# Reshaping a nanobody against ribosomal protein uS17

The starting design is a 118-residue nanobody (VHH) that has no reliably predicted position on its target, the bacterial small ribosomal subunit protein uS17. Nothing here is measured in a lab: the structures are computed, and so is the effect of every swap.

Target sequence: MERNSRKVIIGNVVSNKMDKTIVVEVATFVSHPLYKKQMKKTTKFKAHDENNECLIGDRVKIMETRPLSREKRWRLVEILERVK

Starting nanobody: QVQLQESGGGLVQAGGSLRLSCAASGSIDHIGQEGWYRQAPGKEREFVAAIRSSGRTIYADSVKGRFTISRDNAKNTVYLQMNSLKPEDTAVYYCAVVQTRYYILAYWGQGTQVTVSS

In silico complex, binder last:
């Protein structure tokens, strides 16, 4: 296997106002340097949603892609769960 | 906050039609999406249809071609036109709106029963 892999992350859609663009919020856990315990960090990513199919609150899988715009470096792979 | 008032449910024969309405009132600014969900006895609530603030519509596969969601912005009302109804469409139908002002908040109606007899 000689190709590099692209990152895939899972998060929740927090905005879908822009055409073909969603904002996905992702929680990650990082070790605190002083206390040696995990702390929650949330980060927002812009992702491409070609078919405008995402709804706010959807749990989605996004994959790293070539930059589609200055801030859009991810694309929708799959909607894992609709908001309930 | 946001108050939702649903109407239009009832009993209908298979193949018939119903139109559901969901009127929103209260603090209705920053509504990002509105939609319909349904829950049949003994099943989990499932997505039916949604309309985004842009006007784009999304449907569950099971209702595509039979149901149409629409919005009257002047009346702050969302409609679900349900055609070619089947017994498996029998459920309580819930209106939901998502407000995105400071937090993402979902508001739900109390539900309206739709019963489709064969």

Residues are numbered sequentially along each chain, without an antibody numbering scheme. Every step makes one or two swaps in the working design, meaning the best binder so far, and is compared with it.

## CDR1 and CDR2

The first step swaps G to F at position 32 and Q to W at position 33, both in CDR1. With the pose unsettled, neither original residue has an identifiable partner. The pair is predicted to diminish binding and is dropped. The variant's placement is also uncertain, so contacts offer no explanation.

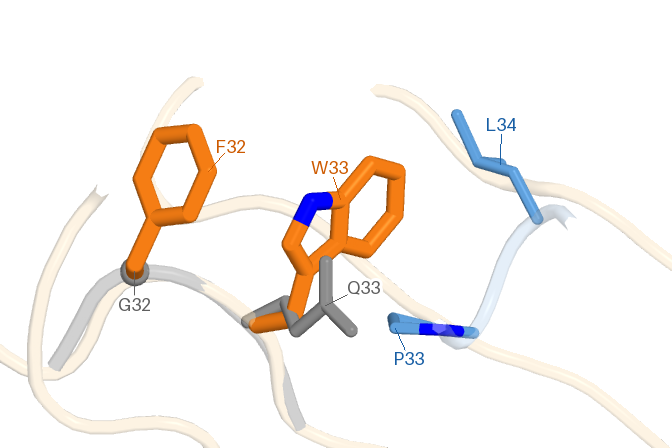
G to F at position 32 and Q to W at position 33, with the old binder laid onto the new pose, old side chains in gray, new ones in orange, and target P33 and L34 in blue. These views use one predicted model apiece and draw its polar contacts as dashes; the text follows the consensus of the predictions, so the two can differ.

Next come Q to T at position 33 and, in CDR2, I to V at position 58, again with no trustworthy contacts beforehand. Predicted affinity is lower. The two smaller side chains leave the pose unresolved, and neither is kept.

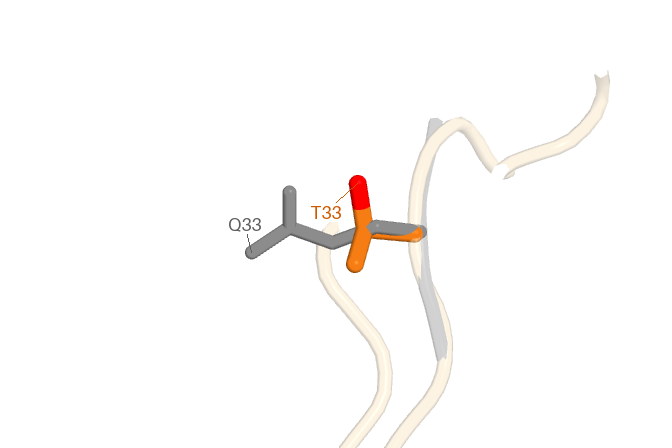
Q to T at position 33, with the old binder laid onto the new pose and no target residue near enough to draw.

The third step pairs Q to M at position 33 with R to T at position 52 in CDR2, whose partners are equally unknown. This variant underperforms in silico and is set aside. It gives up an amide and a positive charge, but without a dependable pose the loss cannot be traced to either.

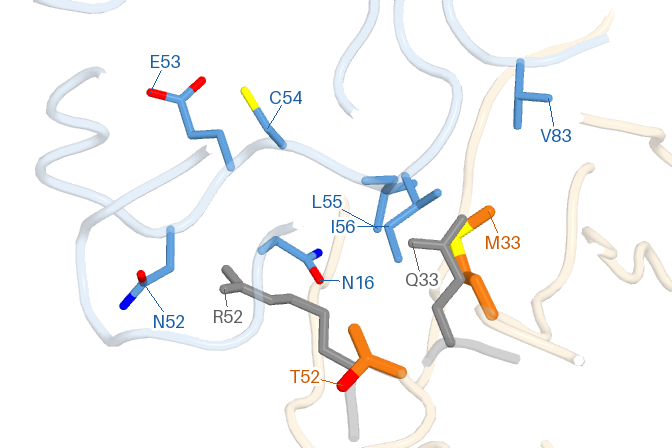
Q to M at position 33 and R to T at position 52, near target N16, N52, L55 and I56.

Still on the unplaced starting design, the following step tries G to V at position 32 and R to W at position 52. The result is a predicted loss. The added hydrophobic bulk yields no convincing pose, and the starting sequence remains the working design.

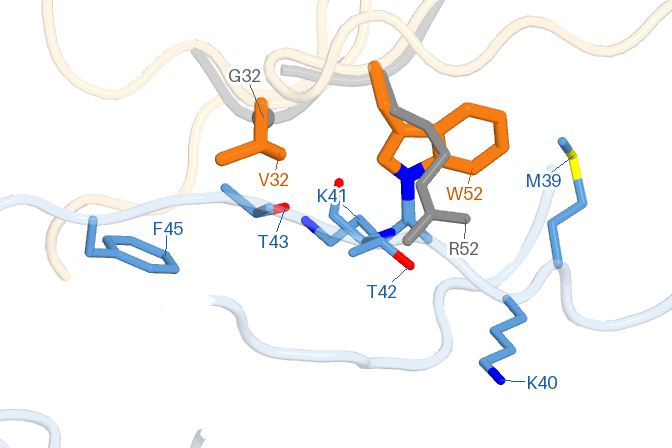
G to V at position 32 and R to W at position 52, with the old binder laid onto the new pose beside target M39 through T43 and F45.

## CDR3 and the end of CDR2

In CDR3, I to V at position 104 trims one carbon from a residue with no established contacts. Predicted binding is essentially unchanged. The nanobody still has no clear site, and the swap is not adopted.

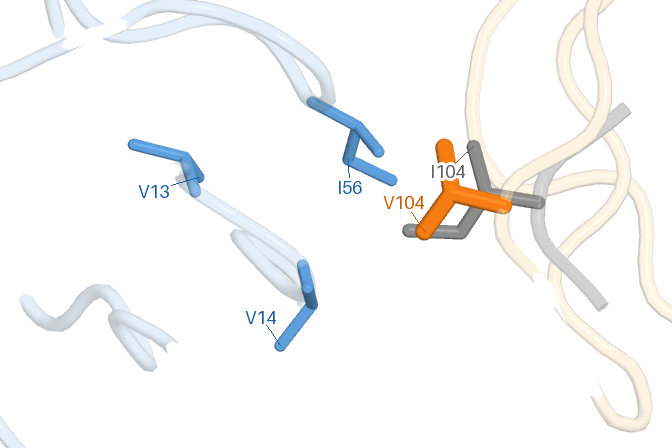
I to V at position 104, beside target V13, V14 and I56.

The next step combines I to V at position 58 with A to Y at position 106, neither of which has a defined partner yet. Together they are predicted to boost binding greatly, and both enter the working design. A credible pose now appears. Binder V58 rests against target E53 and L55, while binder Y106 hydrogen-bonds to the backbone of target I56 and lies against target V83.

Tyrosine plausibly suits this spot because its ring can cover a hydrophobic side chain while its hydroxyl reaches an exposed backbone. Still, neither swap is tested alone, so the credit belongs to the pair.

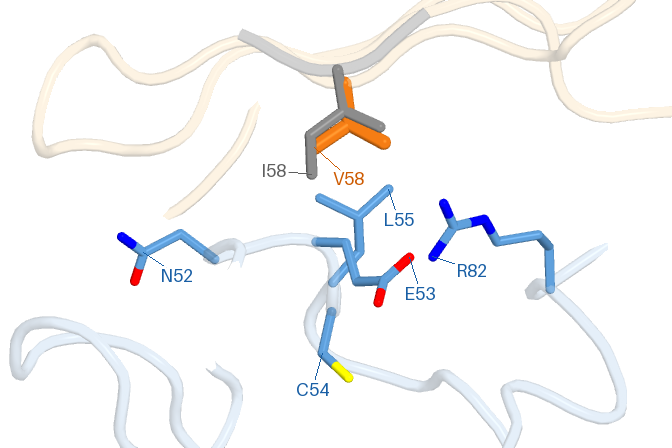
I to V at position 58, among target N52, E53, C54, L55 and R82.

## CDR2 and the target loops facing it

Now comes R to N at position 52. The binder's arginine hydrogen-bonds to the backbones of target N16 and N52, and presses against both of them and target L55. The swap is expected to enhance affinity and is carried forward.

The new asparagine concentrates on target N16, touching it and bonding to both its backbone and its side chain. Nearby, binder S54 and R56 gain hydrogen bonds to the backbone of target K17, and R56 shifts its packing from target N52 to D19. A short amide that can both donate and accept hydrogen bonds probably lets CDR2 fit this target loop more closely.

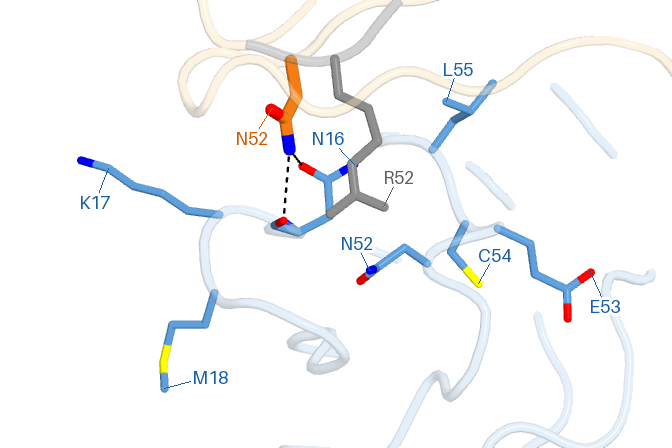
R to N at binder position 52, with target N16, K17, M18, N52 and L55.

Swapping N to V at position 52 replaces that amide, with its two bonds to target N16, by a similarly sized nonpolar group. Predicted affinity is lower, so asparagine stays. Valine still touches target N16 but forms neither bond, and binder S54 loses its bond to target K17. Binder R56 picks up a bond to the target N16 backbone and contact with target N52, apparently too little to compensate. Compact size alone does not seem sufficient here.

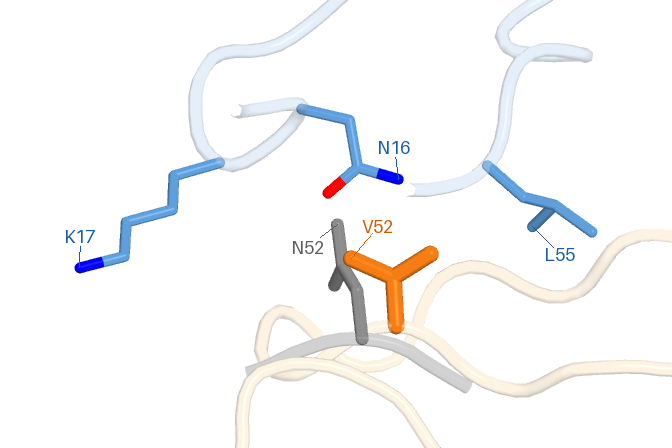
N to V at position 52, facing target N16, K17 and L55.

Further along the loop, one step makes S to Q at position 54 and R to H at position 56. Both old residues bond to the backbone of target K17, and the arginine also lies against target D19 in a salt bridge. The variant underperforms in silico and is discarded.

Binder Q54 merely touches target K17, and binder H56 touches target N52. Across the interface, binder Y37 gains contacts with target V83 and K84, but binder Y106 loses its hold on target I56 and V83, and binder V98 leaves I56. Histidine is shorter than arginine and mostly neutral, so lost polar anchoring may let the whole nanobody shift, though either swap could contribute.

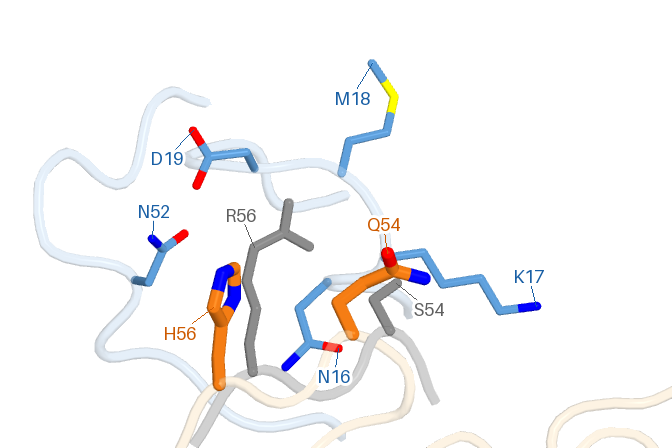
S to Q at position 54 and R to H at position 56, alongside target N16 through D19 and N52.

The serine replaced in S to I at position 53 only grazes target K17. This swap makes no real difference in silico and is not retained. Isoleucine makes fuller contact with that lysine, and binder R56 adds contact with target N52, a reminder that more contact need not bring a predicted gain.

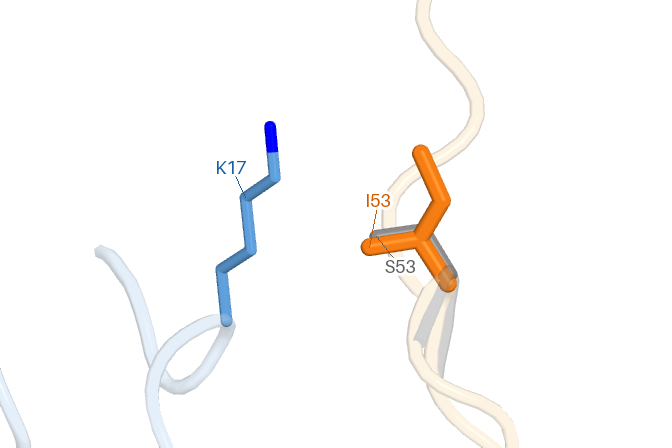
S to I at position 53, next to target K17.

Another step joins A to D at position 50 with S to T at position 54. The alanine sits just within reach of target L55, and the serine bonds to the target K17 backbone. A large predicted loss follows, and both swaps are rejected. No reliable pose survives to inspect. Burying a carboxylate beside leucine could be costly, but threonine's extra methyl might also disturb the backbone bond.

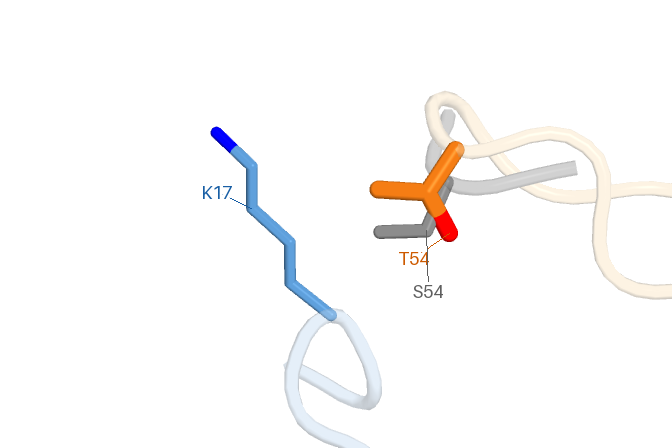
S to T at position 54 near target K17, with the variant laid onto the earlier design's pose.

## Around target K17 and I56

The next swaps are G to E at position 32 and I to V at position 104. The glycine only brushes target I56, while the isoleucine sits against target V14 and I56. This combination outperforms the working design in silico and replaces it.

Binder E32 forms a salt bridge with target K17, and binder V104 keeps both hydrophobic contacts. Binder Q33 also gains a hydrogen bond to target N16, and binder R56 adds contact with target N52. The new charge pair is the likelier cause, since the valine swap alone is neutral in the starting design. That comparison lacks a settled pose, however, so it does not decide the matter.

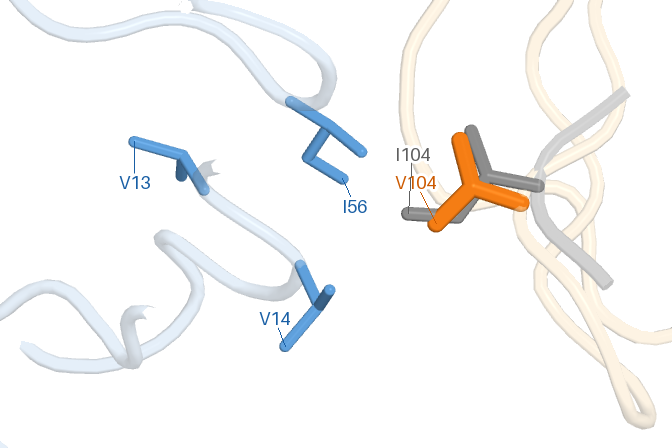
I to V at position 104, with target V13, V14 and I56.

Within CDR1, a step then tries E to Q at position 32 and Q to Y at position 33. Binder E32 holds the salt bridge to target K17. Binder Q33 bonds to target N16 and the I56 backbone while nestling against target L55 and I56. The pair is predicted to diminish binding sharply and is dropped. The pose becomes uncertain, perhaps because the charge pair disappears just as a bulky ring replaces a well-connected amide.

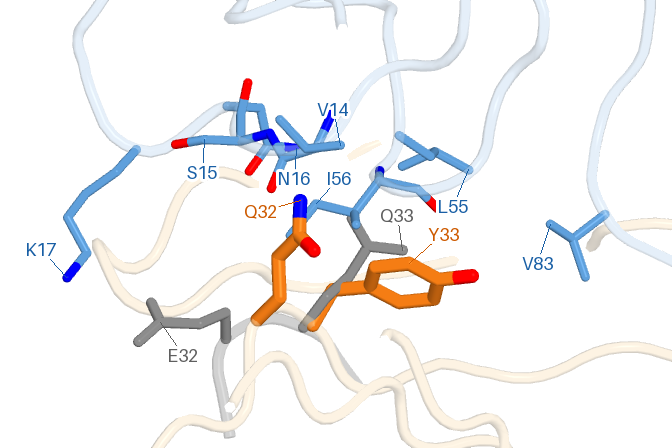
E to Q at position 32 and Q to Y at position 33, laid onto the earlier design's pose near target N16, K17, L55 and I56.

## Around target N16 and L55

Q to F at position 33 comes together with V to N at position 58. The glutamine links target N16, L55 and I56, and the valine covers target E53 and L55. Predicted affinity is far lower, so the working design stands. New contacts cannot be assigned with confidence. Phenylalanine lacks glutamine's hydrogen-bonding groups, and asparagine is a more polar neighbor for leucine, so either could be responsible.

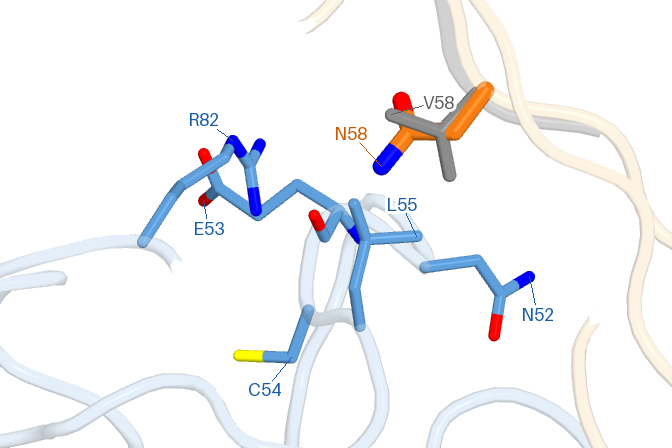
V to N at position 58, laid onto the earlier design's pose beside target N52, E53, L55 and R82.

With N to K at position 52, a long, positive side chain takes the place of the amide doubly bonded to target N16. The swap is expected to reduce affinity and is not kept. Lysine still touches target N16 but bonds instead to the backbone of target N52. Binder S54 and R56 lose their bonds to the target K17 backbone, and binder T100 parts from target I56. This resembles the earlier arginine arrangement, suggesting that long side chains here keep CDR2 from settling against the target loop.

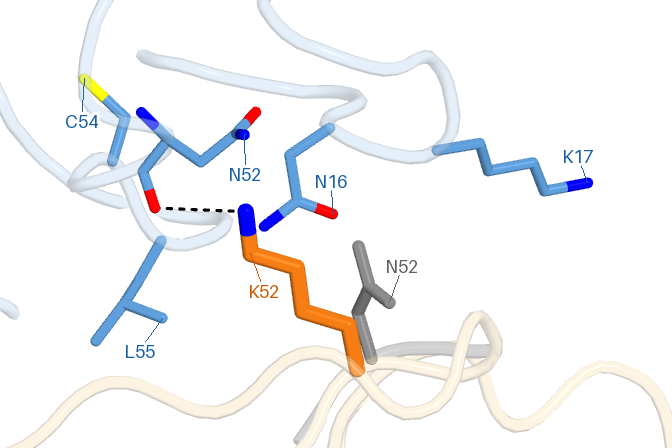
N to K at binder position 52, among target N16, K17, N52, C54 and L55.

The following step makes N to W at position 52 and V to G at position 58, changing one residue bonded to target N16 and another resting on target E53 and L55. The predicted loss is large, and neither swap is adopted. The nanobody no longer has a dependable placement. Tryptophan may crowd the loop while glycine leaves the leucine uncovered, but the effects cannot be separated.

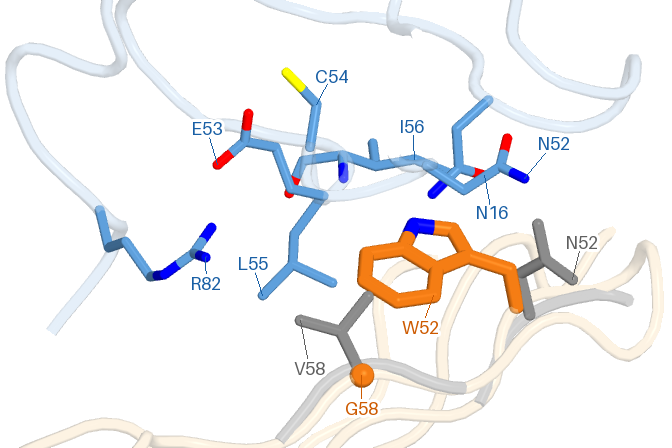
N to W at position 52 and V to G at position 58, laid onto the earlier design's pose near target N16, N52, E53 and L55.

Next are N to Y at position 52 and V to I at position 104, where the old residues contact target N16 and the target V14 and I56 pair, respectively. The variant underperforms badly in silico and is discarded, with its pose in doubt. Because isoleucine at 104 is compatible with this site in earlier working designs, suspicion falls mainly on the tyrosine, which is probably too large to reproduce asparagine's bonds.

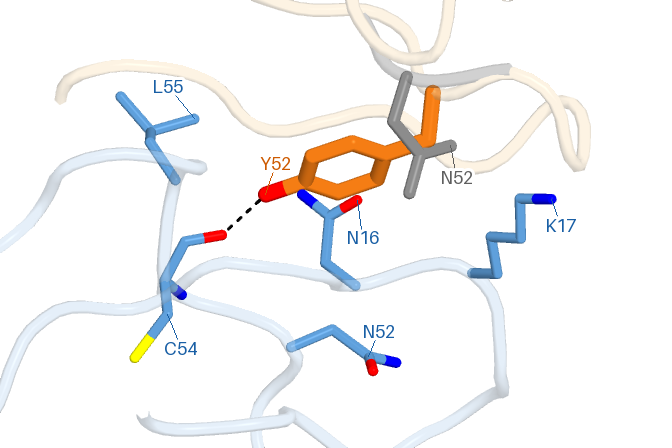
N to Y at binder position 52, with target N16, K17, N52, C54 and L55.

V to Y at position 58 enlarges the side chain lying against target E53 and L55. Predicted affinity holds about level, and valine stays. Tyrosine preserves both contacts, reaches target N52 and hydrogen-bonds to target N16, while binder A50 loses contact with target L55. The gains and the loss may simply cancel.

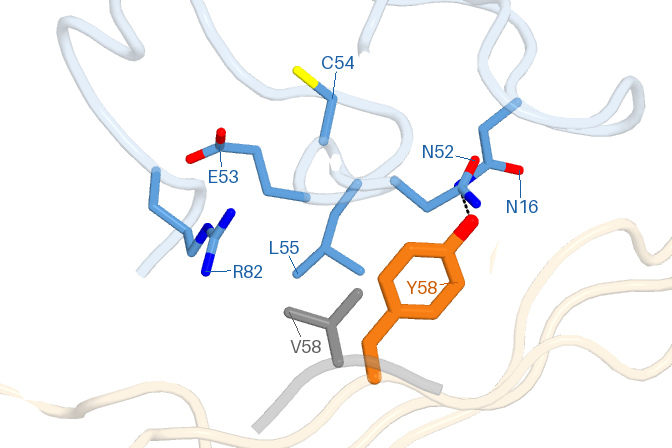
V to Y at position 58, surrounded by target N16, N52, E53, L55 and R82.

## The whole interface

The best design overall carries G to E at position 32, R to N at position 52, I to V at positions 58 and 104, and A to Y at position 106. Its predicted affinity is far higher than that of the starting design, although the modelled interface is only moderately confident.

Final nanobody: QVQLQESGGGLVQAGGSLRLSCAASGSIDHIEQEGWYRQAPGKEREFVAAINSSGRTVYADSVKGRFTISRDNAKNTVYLQMNSLKPEDTAVYYCAVVQTRYYVLYYWGQGTQVTVSS

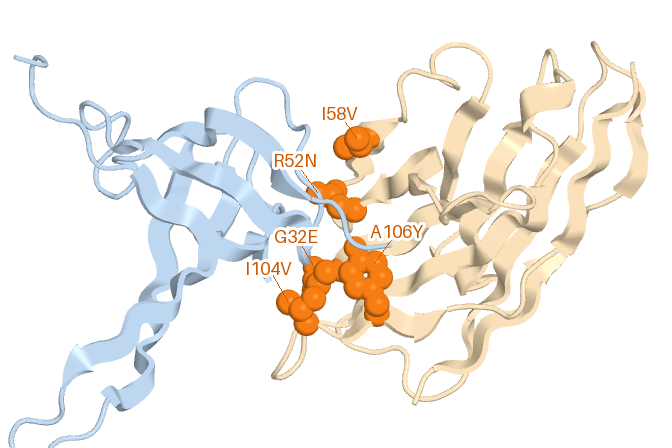
The final complex, with the target in pale blue, the binder in pale orange, and side chains that differ from the start as orange spheres.

The predictions favor a binder that meets the target's N16 to D19 loop with well-matched polar groups. The clearest case is asparagine at binder position 52, which outperforms arginine, valine and lysine in silico in single swaps. Around it, binder Q33 bonds to target N16, and binder S54 and R56 bond to the loop's backbone. Binder E32 and R56 supply opposite charges for target K17 and D19, respectively.

The target's hydrophobic residues call for nonpolar cover in the model. Binder F47, A50 and V58 surround target L55, with tyrosine also tolerated at 58. Binder V98, T100 and V104 meet target I56, and binder Y106 bonds to its backbone while joining W108 against target V83. At the edge, the binder's framework residue E44 pairs with target K84, though no step tests the framework contacts.

The predictions argue against long or purely nonpolar side chains at binder position 52. On the weaker evidence of paired swaps, they also disfavor aromatics at 33 or 52, a negative charge at 50, asparagine or glycine at 58, replacing the serine at 54, and giving up the charges at 32 and 56.